# Mutating a nanobody against the sulfur carrier protein ThiS

Target, ThiS from Gammaproteobacteria: MARNRTTGRKRAQAAKVGFADPSRDNARMDILLNGEPRSLAPALTVLELLQLEGLADRRVAVEVNAEIVARGRHAEHRLADGDRVEIVHALGGG

Starting binder, a nanobody (VHH): QWQLVESGGGLVQAGGSLRLSCTASGFTVSDAETGWYRQTAGNEREWVAFIDDDGDTFYADSVKGRFTISRDNAKNTVYLQMNSLKPEDTAVYYCAADGSYIDPYKHWGQGTPVTVSS

The predicted pose of the binder on its target:
Amino acid sequence: MARNRTTGRKRAQAAKVGFADPSRDNARMDILLNGEPRSLAPALTVLELLQLEGLADRRVAVEVNAEIVARGRHAEHRLADGDRVEIVHALGGG
Amino acid sequence: QWQLVESGGGLVQAGGSLRLSCTASGFTVSDAETGWYRQTAGNEREWVAFIDDDGDTFYADSVKGRFTISRDNAKNTVYLQMNSLKPEDTAVYYCAADGSYIDPYKHWGQGTPVTVSS
Repeated sequence: MARNRTTGRKRAQAAKVGFADPSRDNARMDILLNGEPRSLAPALTVLELLQLEGLADRRVAVEVNAEIVARGRHAEHRLADGDRVEIVHALGGG
Repeated sequence: QWQLVESGGGLVQAGGSLRLSCTASGFTVSDAETGWYRQTAGNEREWVAFIDDDGDTFYADSVKGRFTISRDNAKNTVYLQMNSLKPEDTAVYYCAADGSYIDPYKHWGQGTPVTVSS
């Protein structure tokens, strides 16, 4: 029963200041990208992630949470905090 | 209506091969991005192989070198050739297609079970 980690007061204080505060860049979205932690702007799309990684012009597929996001949906699929993202290169390498 | 029908599953000994087929009706398979997924009981469905509308192919690390995805546009069918099968490949295999923007939903087949015995 000793749930002594009731430190939510600090988080509650920051979280209650209202939403969507641009000055709260520290409330960024955290994902795993190819197994590595990455901190990103909130609601970044798959396409925007590829652009940041320099892969927008490469033959890649993007898996989010064990499911491929079709290339036609890259521009509209928004990533969420905690997403597991894998960028997979086409076989045969180029 | 868009439909996908998987076939070719069954029981096979480890080291063996199976070829799965996914035949589409209601849409042209080369206009879609099509993939194979698999699922074991109590687990999340996982991606296995994928072929995009340009014909580029992609594989999960666990199957790379053993499985080959291909497409036969004349038959409106996508195949998964599974070689060197292992007991851990045992799963229900699903075909899925996801179109361009004009189709907002991913479409799934009913699944074909594959069992690899040791």

The site on ThiS combined a largely nonpolar patch (Val60, Ala61, Ile68, Val88), charged side chains (Arg59, Glu67, Arg71, Arg73, Arg84) and the C-terminal tail around Leu91. The nanobody met it with its CDR loops and part of its framework. Residues are numbered sequentially along each chain, not by an antibody scheme.

Nothing here was measured; all structures and outcomes were computed. In each round a script mutated the baseline, meaning the best design so far.

## Round 1: K106H

Binder Lys106, in CDR3, formed a salt bridge with target Glu67 and a hydrogen bond to the backbone of target Ile68. Given K106H, predicted binding dropped sharply, and the mutation was discarded.

The variant could not be placed reliably on ThiS. Histidine is shorter than lysine and mostly uncharged, so it probably could not maintain these interactions.

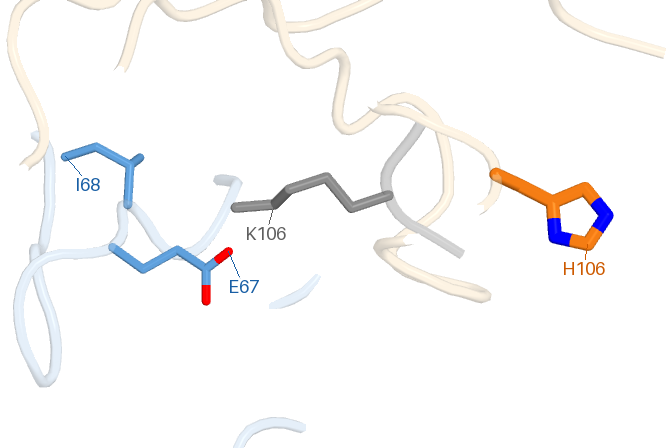
K106H laid onto the baseline pose, with the old side chain gray, the new one orange, and target Glu67 and Ile68 blue. Here and below, any dashes link polar atoms that lie close in one sampled model; the text follows the consensus of the predictions, so the two can differ.

## Round 2: T57I/D98L/K106G

Binder Thr57 (CDR2) shared a backbone hydrogen bond with target Leu91, while binder Asp98 (CDR3) lay against target Ala70 and paired with target Arg73. Mutating them along with Lys106, as T57I/D98L/K106G, probably impaired binding in the model, and the baseline stood.

No dependable pose emerged. Lost charge pairing is a plausible cause, but the individual effects could not be separated.

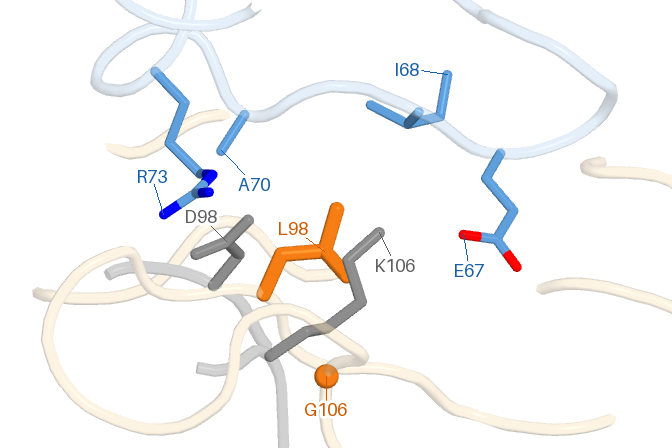
D98L and K106G beside target Glu67, Ile68, Ala70 and Arg73.

## Round 3: T57M/F58V/D98Y

This set changed binder Thr57 and Asp98 again, plus Phe58, whose ring rested among target Arg59, Val60, Ala61, Val88, His89 and Ala90. Relative to the baseline, T57M/F58V/D98Y greatly lowered predicted affinity and was dropped.

The new geometry was uncertain. Valine may have left the ring's space underfilled, although the other mutations could also have contributed.

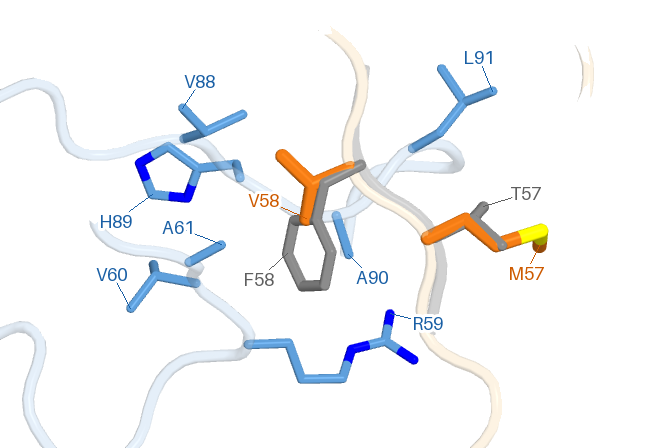
F58V and T57M laid onto the baseline pose, with target Arg59 to Ala61 and Val88 to Leu91.

## Round 4: T34S/D52Y/K106G

In the binder, Thr34 (CDR1) had no lasting target contact, Asp52 (CDR2) paired with target Arg71, and Lys106 with target Glu67. Adding T34S/D52Y/K106G was predicted to make binding weaker, so the baseline stayed.

The model settled on no clear pose. As in round 2, removing charges that complemented the target may explain the loss.

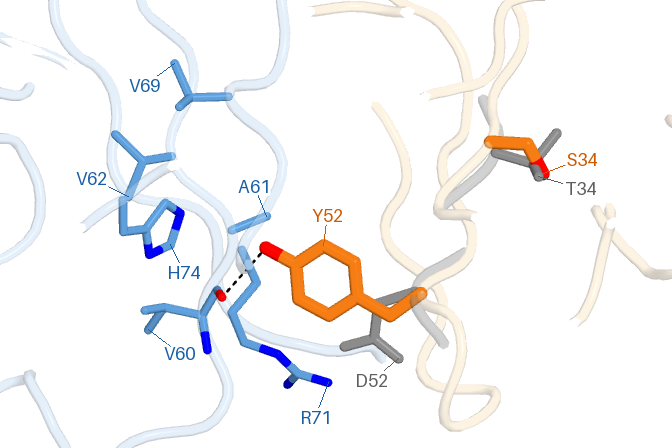
D52Y and T34S with nearby target residues, including Val60, Ala61 and Arg71.

## Round 5: Y101N

Binder Tyr101 sat in CDR3 without consistently touching ThiS. Once Y101N was introduced, the nanobody became a tighter binder in the prediction, and this variant became the baseline.

Asn101 made no stable contact either, so the contacts did not explain the gain. An effect on loop conformation is one possibility.

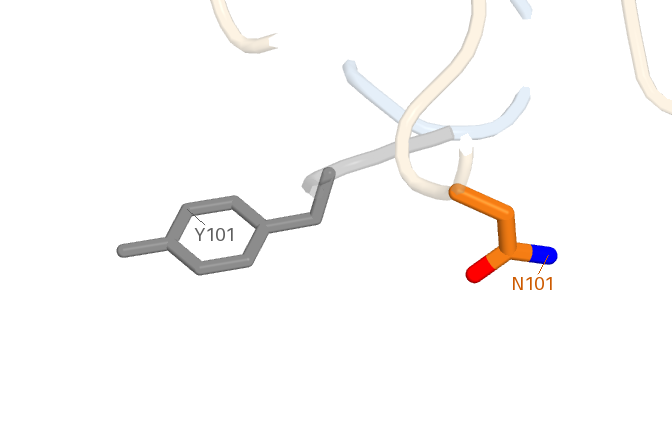
Y101N, with the old binder laid onto the new pose and no target residue close enough to draw.

## Round 6: E33M/D103Y/P104Y

Binder Glu33 (CDR1) lay against target Ala70 and Arg71 and hydrogen-bonded to the latter's backbone. The backbones of binder Asp103 and Pro104 (CDR3) bonded to target Arg73. With E33M/D103Y/P104Y, computed binding fell steeply, and the set was rejected.

No trustworthy pose was found. Methionine cannot reproduce glutamate's hydrogen bonding, and the tyrosines may have reshaped CDR3; either could have mattered.

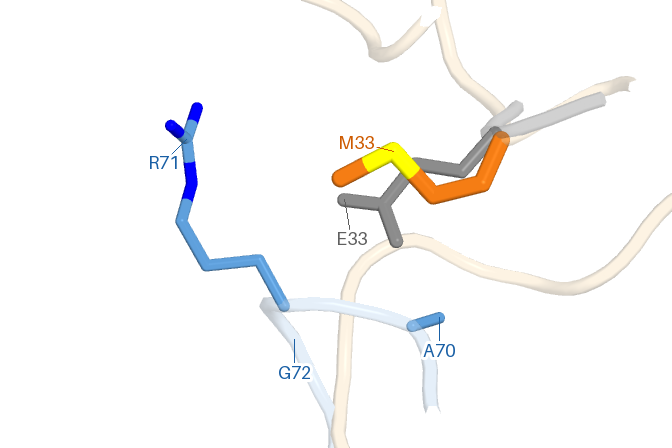
E33M laid onto the baseline pose, beside target Ala70, Arg71 and Gly72.

## Round 7: F50M

Binder Phe50, in CDR2, pressed against target Ile68. F50M probably improved binding by a large margin, according to the model, and was carried forward.

Met50 only grazed target Ala61 and Ile68, and binder Glu33 stopped packing against target Arg71, so added contact was not the explanation. A flexible side chain may have relieved crowding caused by the rigid ring.

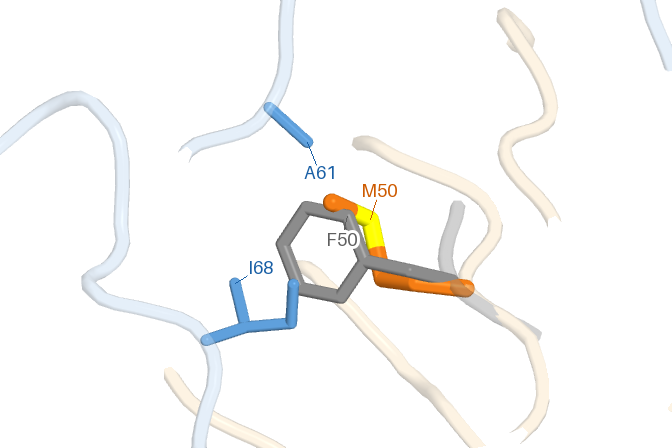
F50M beside target Ala61 and Ile68.

## Round 8: T57F/I102S/Y105G

Binder Thr57 now hydrogen-bonded to the backbone of target Leu91 and Gly92, while binder Ile102 and Tyr105 (CDR3) had no persistent contacts. Against the baseline, T57F/I102S/Y105G raised predicted affinity, and all three mutations were kept.

Phe57 retained the backbone bond to target Leu91 and rested on Gly92 instead of bonding to it. Ser102 stayed free of the target, and Gly105 brushed target Arg73. Either tail packing or a less bulky CDR3 might have helped.

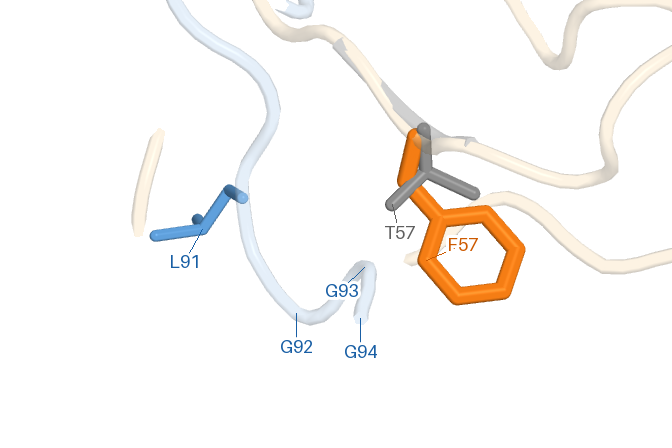
T57F beside target Leu91, Gly92, Gly93 and Gly94.

## Round 9: F57L

Binder Phe57 bonded through its backbone to target Leu91 and leaned on target Gly92. Adding F57L was expected to leave binding about the same, and phenylalanine stayed.

Leu57 kept the backbone bond and touched target Gly94 instead, suggesting that an aromatic ring was unnecessary here.

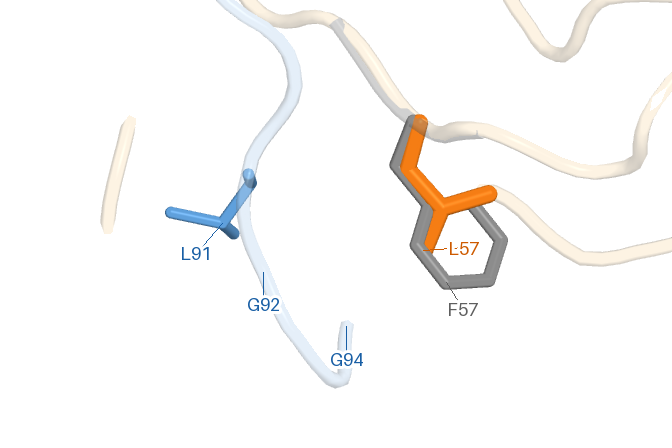
F57L beside target Leu91, Gly92 and Gly94.

## Round 10: F58W

Binder Phe58 nestled against target residues Arg59 to Ala61 and Val88 to Ala90. With F58W introduced, the nanobody became a much weaker predicted binder, and the baseline held.

The variant lacked a reliable pose. Tryptophan is also aromatic but larger, so this spot probably selected for size and shape as well as hydrophobicity.

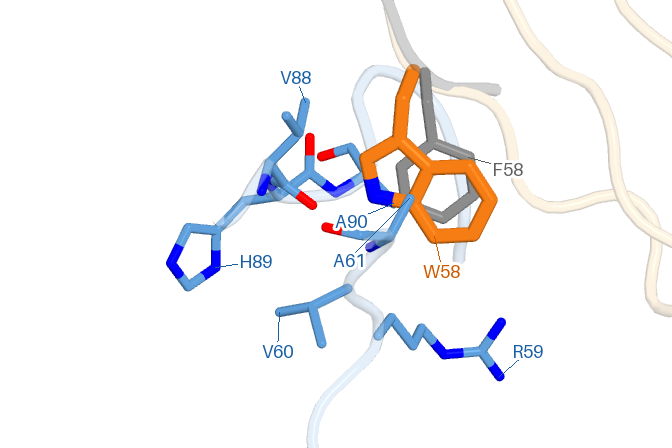
F58W laid onto the baseline pose, with target Arg59 to Ala61 and Val88 to Ala90.

## Round 11: E33D

Binder Glu33 touched target Ala70 and hydrogen-bonded to the backbone of target Arg71. Given E33D, modelled binding dropped sharply, so glutamate was retained.

The resulting pose was uncertain. Aspartate keeps the charge but is one methylene shorter, which suggests that reaching the target backbone mattered.

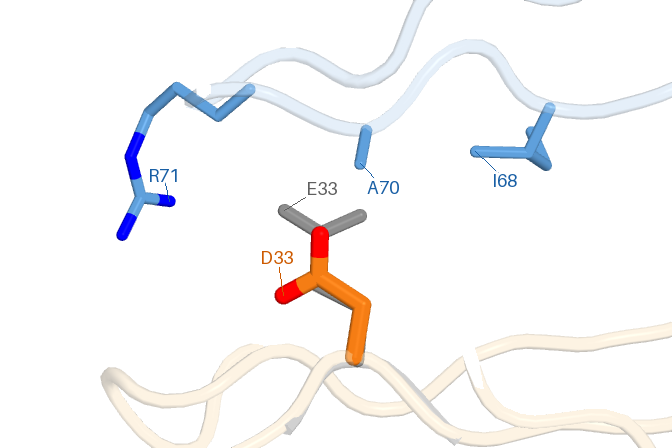
E33D laid onto the baseline pose, near target Ile68, Ala70 and Arg71.

## Round 12: M50F/D98P/K106G

Binder Met50 lightly touched target Ala61 and Ile68, while binder Asp98 and Lys106 paired with target Arg73 and Glu67, respectively. In the prediction, M50F/D98P/K106G probably impaired binding severely, and it was not kept.

No convincing pose resulted. The set reversed round 7 and removed complementary charges, so several penalties may have combined.

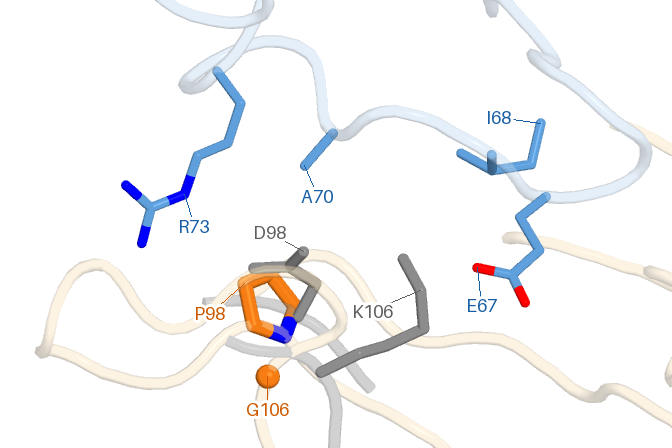
D98P and K106G beside target Glu67, Ile68, Ala70 and Arg73.

## Round 13: D53L/D54E/F57L

Binder Asp53 and Asp54 (CDR2) formed salt bridges with target Arg71, and binder Phe57 lay along the target's tail. D53L/D54E/F57L kept predicted affinity near that of the baseline, which remained in place.

Leu53 and Glu54 made no lasting contacts, while Leu57 preserved the backbone bond to target Leu91. Since F57L alone was neutral, these salt bridges appeared dispensable, perhaps because binder Asp52 still paired with the same arginine.

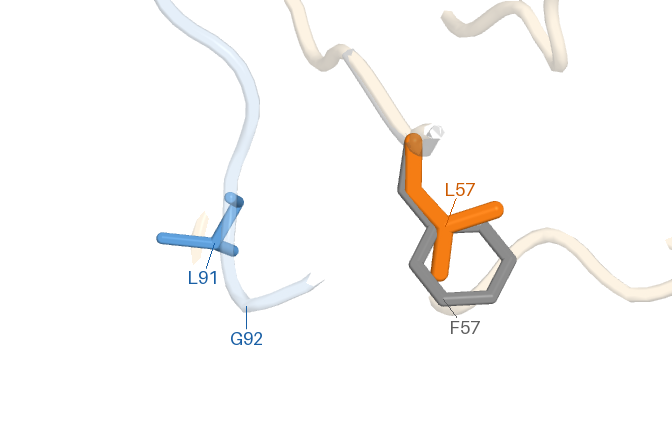
F57L beside target Leu91 and Gly92.

## Round 14: D52E

Binder Asp52 formed a salt bridge with target Arg71. Adding D52E was expected to weaken binding, and aspartate stayed.

Glu52 kept that bridge, but binder Asp54 lost its own. The same loss was tolerated in round 13, so the contacts did not fully explain the result. The longer side chain may have held the arginine in a less favorable geometry.

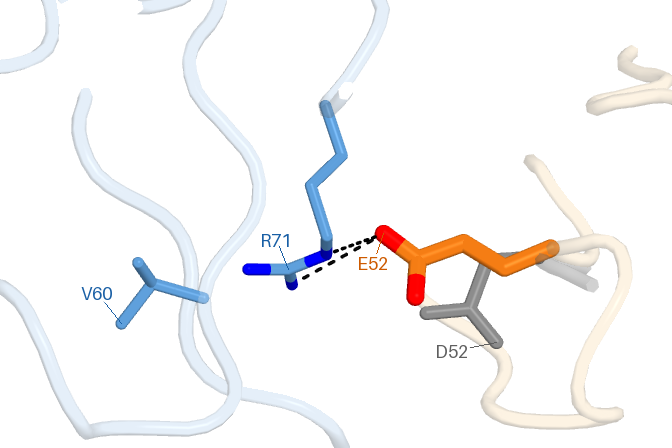
D52E beside target Val60 and Arg71.

## Round 15: D52M/F57I/N101Y

In the binder, Asp52 paired with target Arg71, Phe57 met target Leu91 and Gly92, and Asn101 now skimmed target Gly72. Once D52M/F57I/N101Y was introduced, the nanobody became a far weaker binder in the model, and the set was discarded.

Met52 traded the salt bridge for contact with target Ala61, Ile57 kept the backbone bond, and Tyr101 had no regular partner. Binder Met50 gained packing against target Ile68, and binder Asp56 a bridge to target Arg71. Binder Trp47 and Asp103 lost their contacts with target Glu63 and Arg73, respectively. Removing Asp52 and reversing round 5 were both plausible causes.

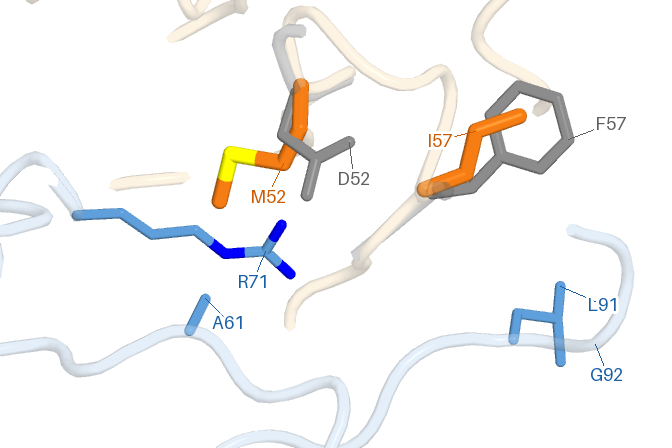
F57I and D52M with target Ala61, Arg71, Leu91 and Gly92.

## Round 16: F58R/S100Q/K106L

Binder Phe58 covered the patch around target Val60 and Val88. In CDR3, Ser100 grazed target Ala70, Gly72 and Arg73, and Lys106 engaged target Glu67 and Ile68. With F58R/S100Q/K106L, predicted binding fell greatly, leaving the baseline unchanged.

The complex could not be modelled with confidence. Placing a charge on a largely nonpolar patch and removing the lysine may both have been costly.

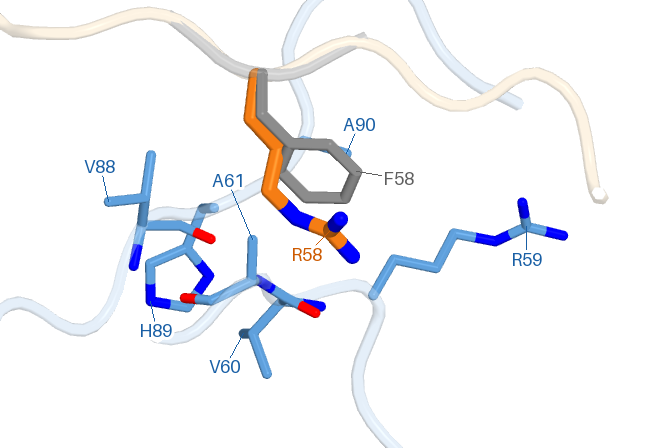
F58R laid onto the baseline pose, with target Arg59 to Ala61 and Val88 to Ala90.

## Round 17: Y59F

Binder Tyr59, in CDR2, rested against target Leu91. Y59F probably made little difference to computed binding, and tyrosine was retained.

Phe59 made the same contact, suggesting that the ring did the packing and the hydroxyl added little.

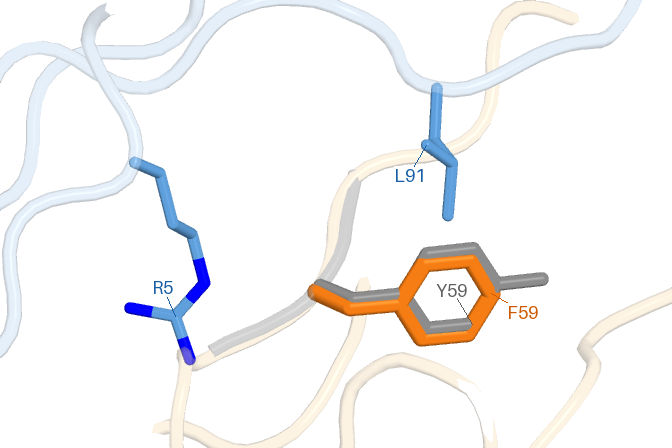
Y59F, with the old binder laid onto the new pose, near target Arg5 and Leu91.

## Round 18: F57V

Binder Phe57 shared a backbone bond with target Leu91 and covered target Gly92. F57V kept predicted affinity at about the baseline level and was not adopted.

Val57 held only the backbone bond. As with leucine, this main-chain interaction seemed to matter more than side-chain packing.

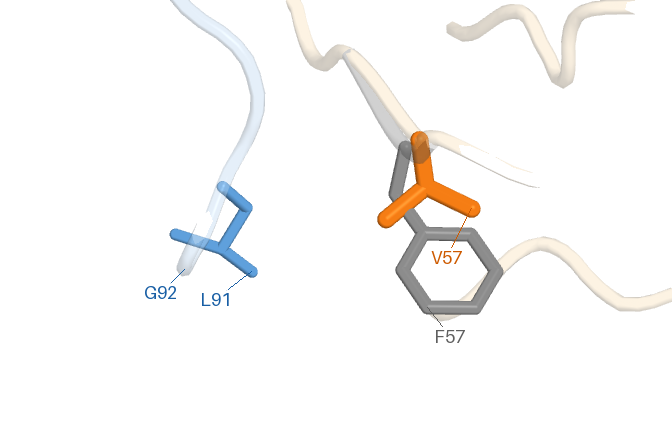
F57V beside target Leu91 and Gly92.

## The best design and what ThiS favors

The best design arose in round 8 and carried F50M/T57F/Y101N/I102S/Y105G. It was predicted to bind far better than the starting nanobody, with a confidently modelled interface.

Final sequence: QWQLVESGGGLVQAGGSLRLSCTASGFTVSDAETGWYRQTAGNEREWVAMIDDDGDFFYADSVKGRFTISRDNAKNTVYLQMNSLKPEDTAVYYCAADGSNSDPGKHWGQGTPVTVSS

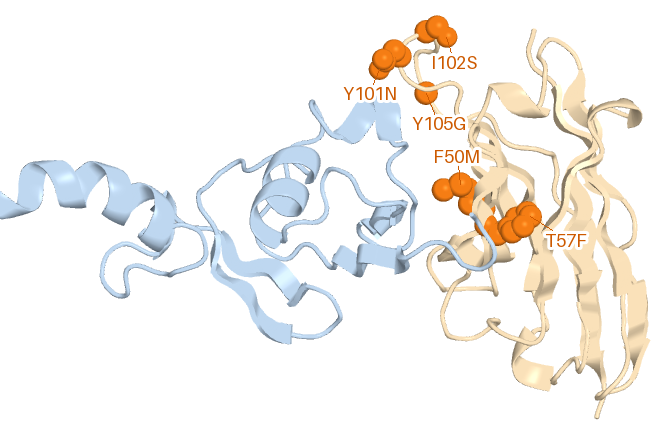
The final complex, with the target pale blue, the binder pale orange, and side chains that differ from the start as orange spheres.

The predictions favor a binder with phenylalanine at 58 on the patch around target Val60 and Val88, glutamate at 33 reaching the backbone of target Arg71, aspartate at 52 pairing with that arginine, and lysine at 106 facing target Glu67. Binder Asp98, opposite target Arg73, also seems worth keeping, although it was changed only in combinations. Binder Tyr37, Glu44, Trp47 and Asp56 made further contacts but were never tested.

Elsewhere in the binder, the predictions prefer methionine to phenylalanine at 50 and asparagine to tyrosine at 101. Position 57 accepts phenylalanine, leucine or valine with its backbone bond to target Leu91 intact, 59 accepts tyrosine or phenylalanine, and the salt bridges from 53 and 54 appear optional.

The changes to avoid are those that alter size, reach or charge at binder positions 33, 52, 58 and 106. Even the conservative-looking E33D, D52E, F58W and K106H each weakened predicted binding.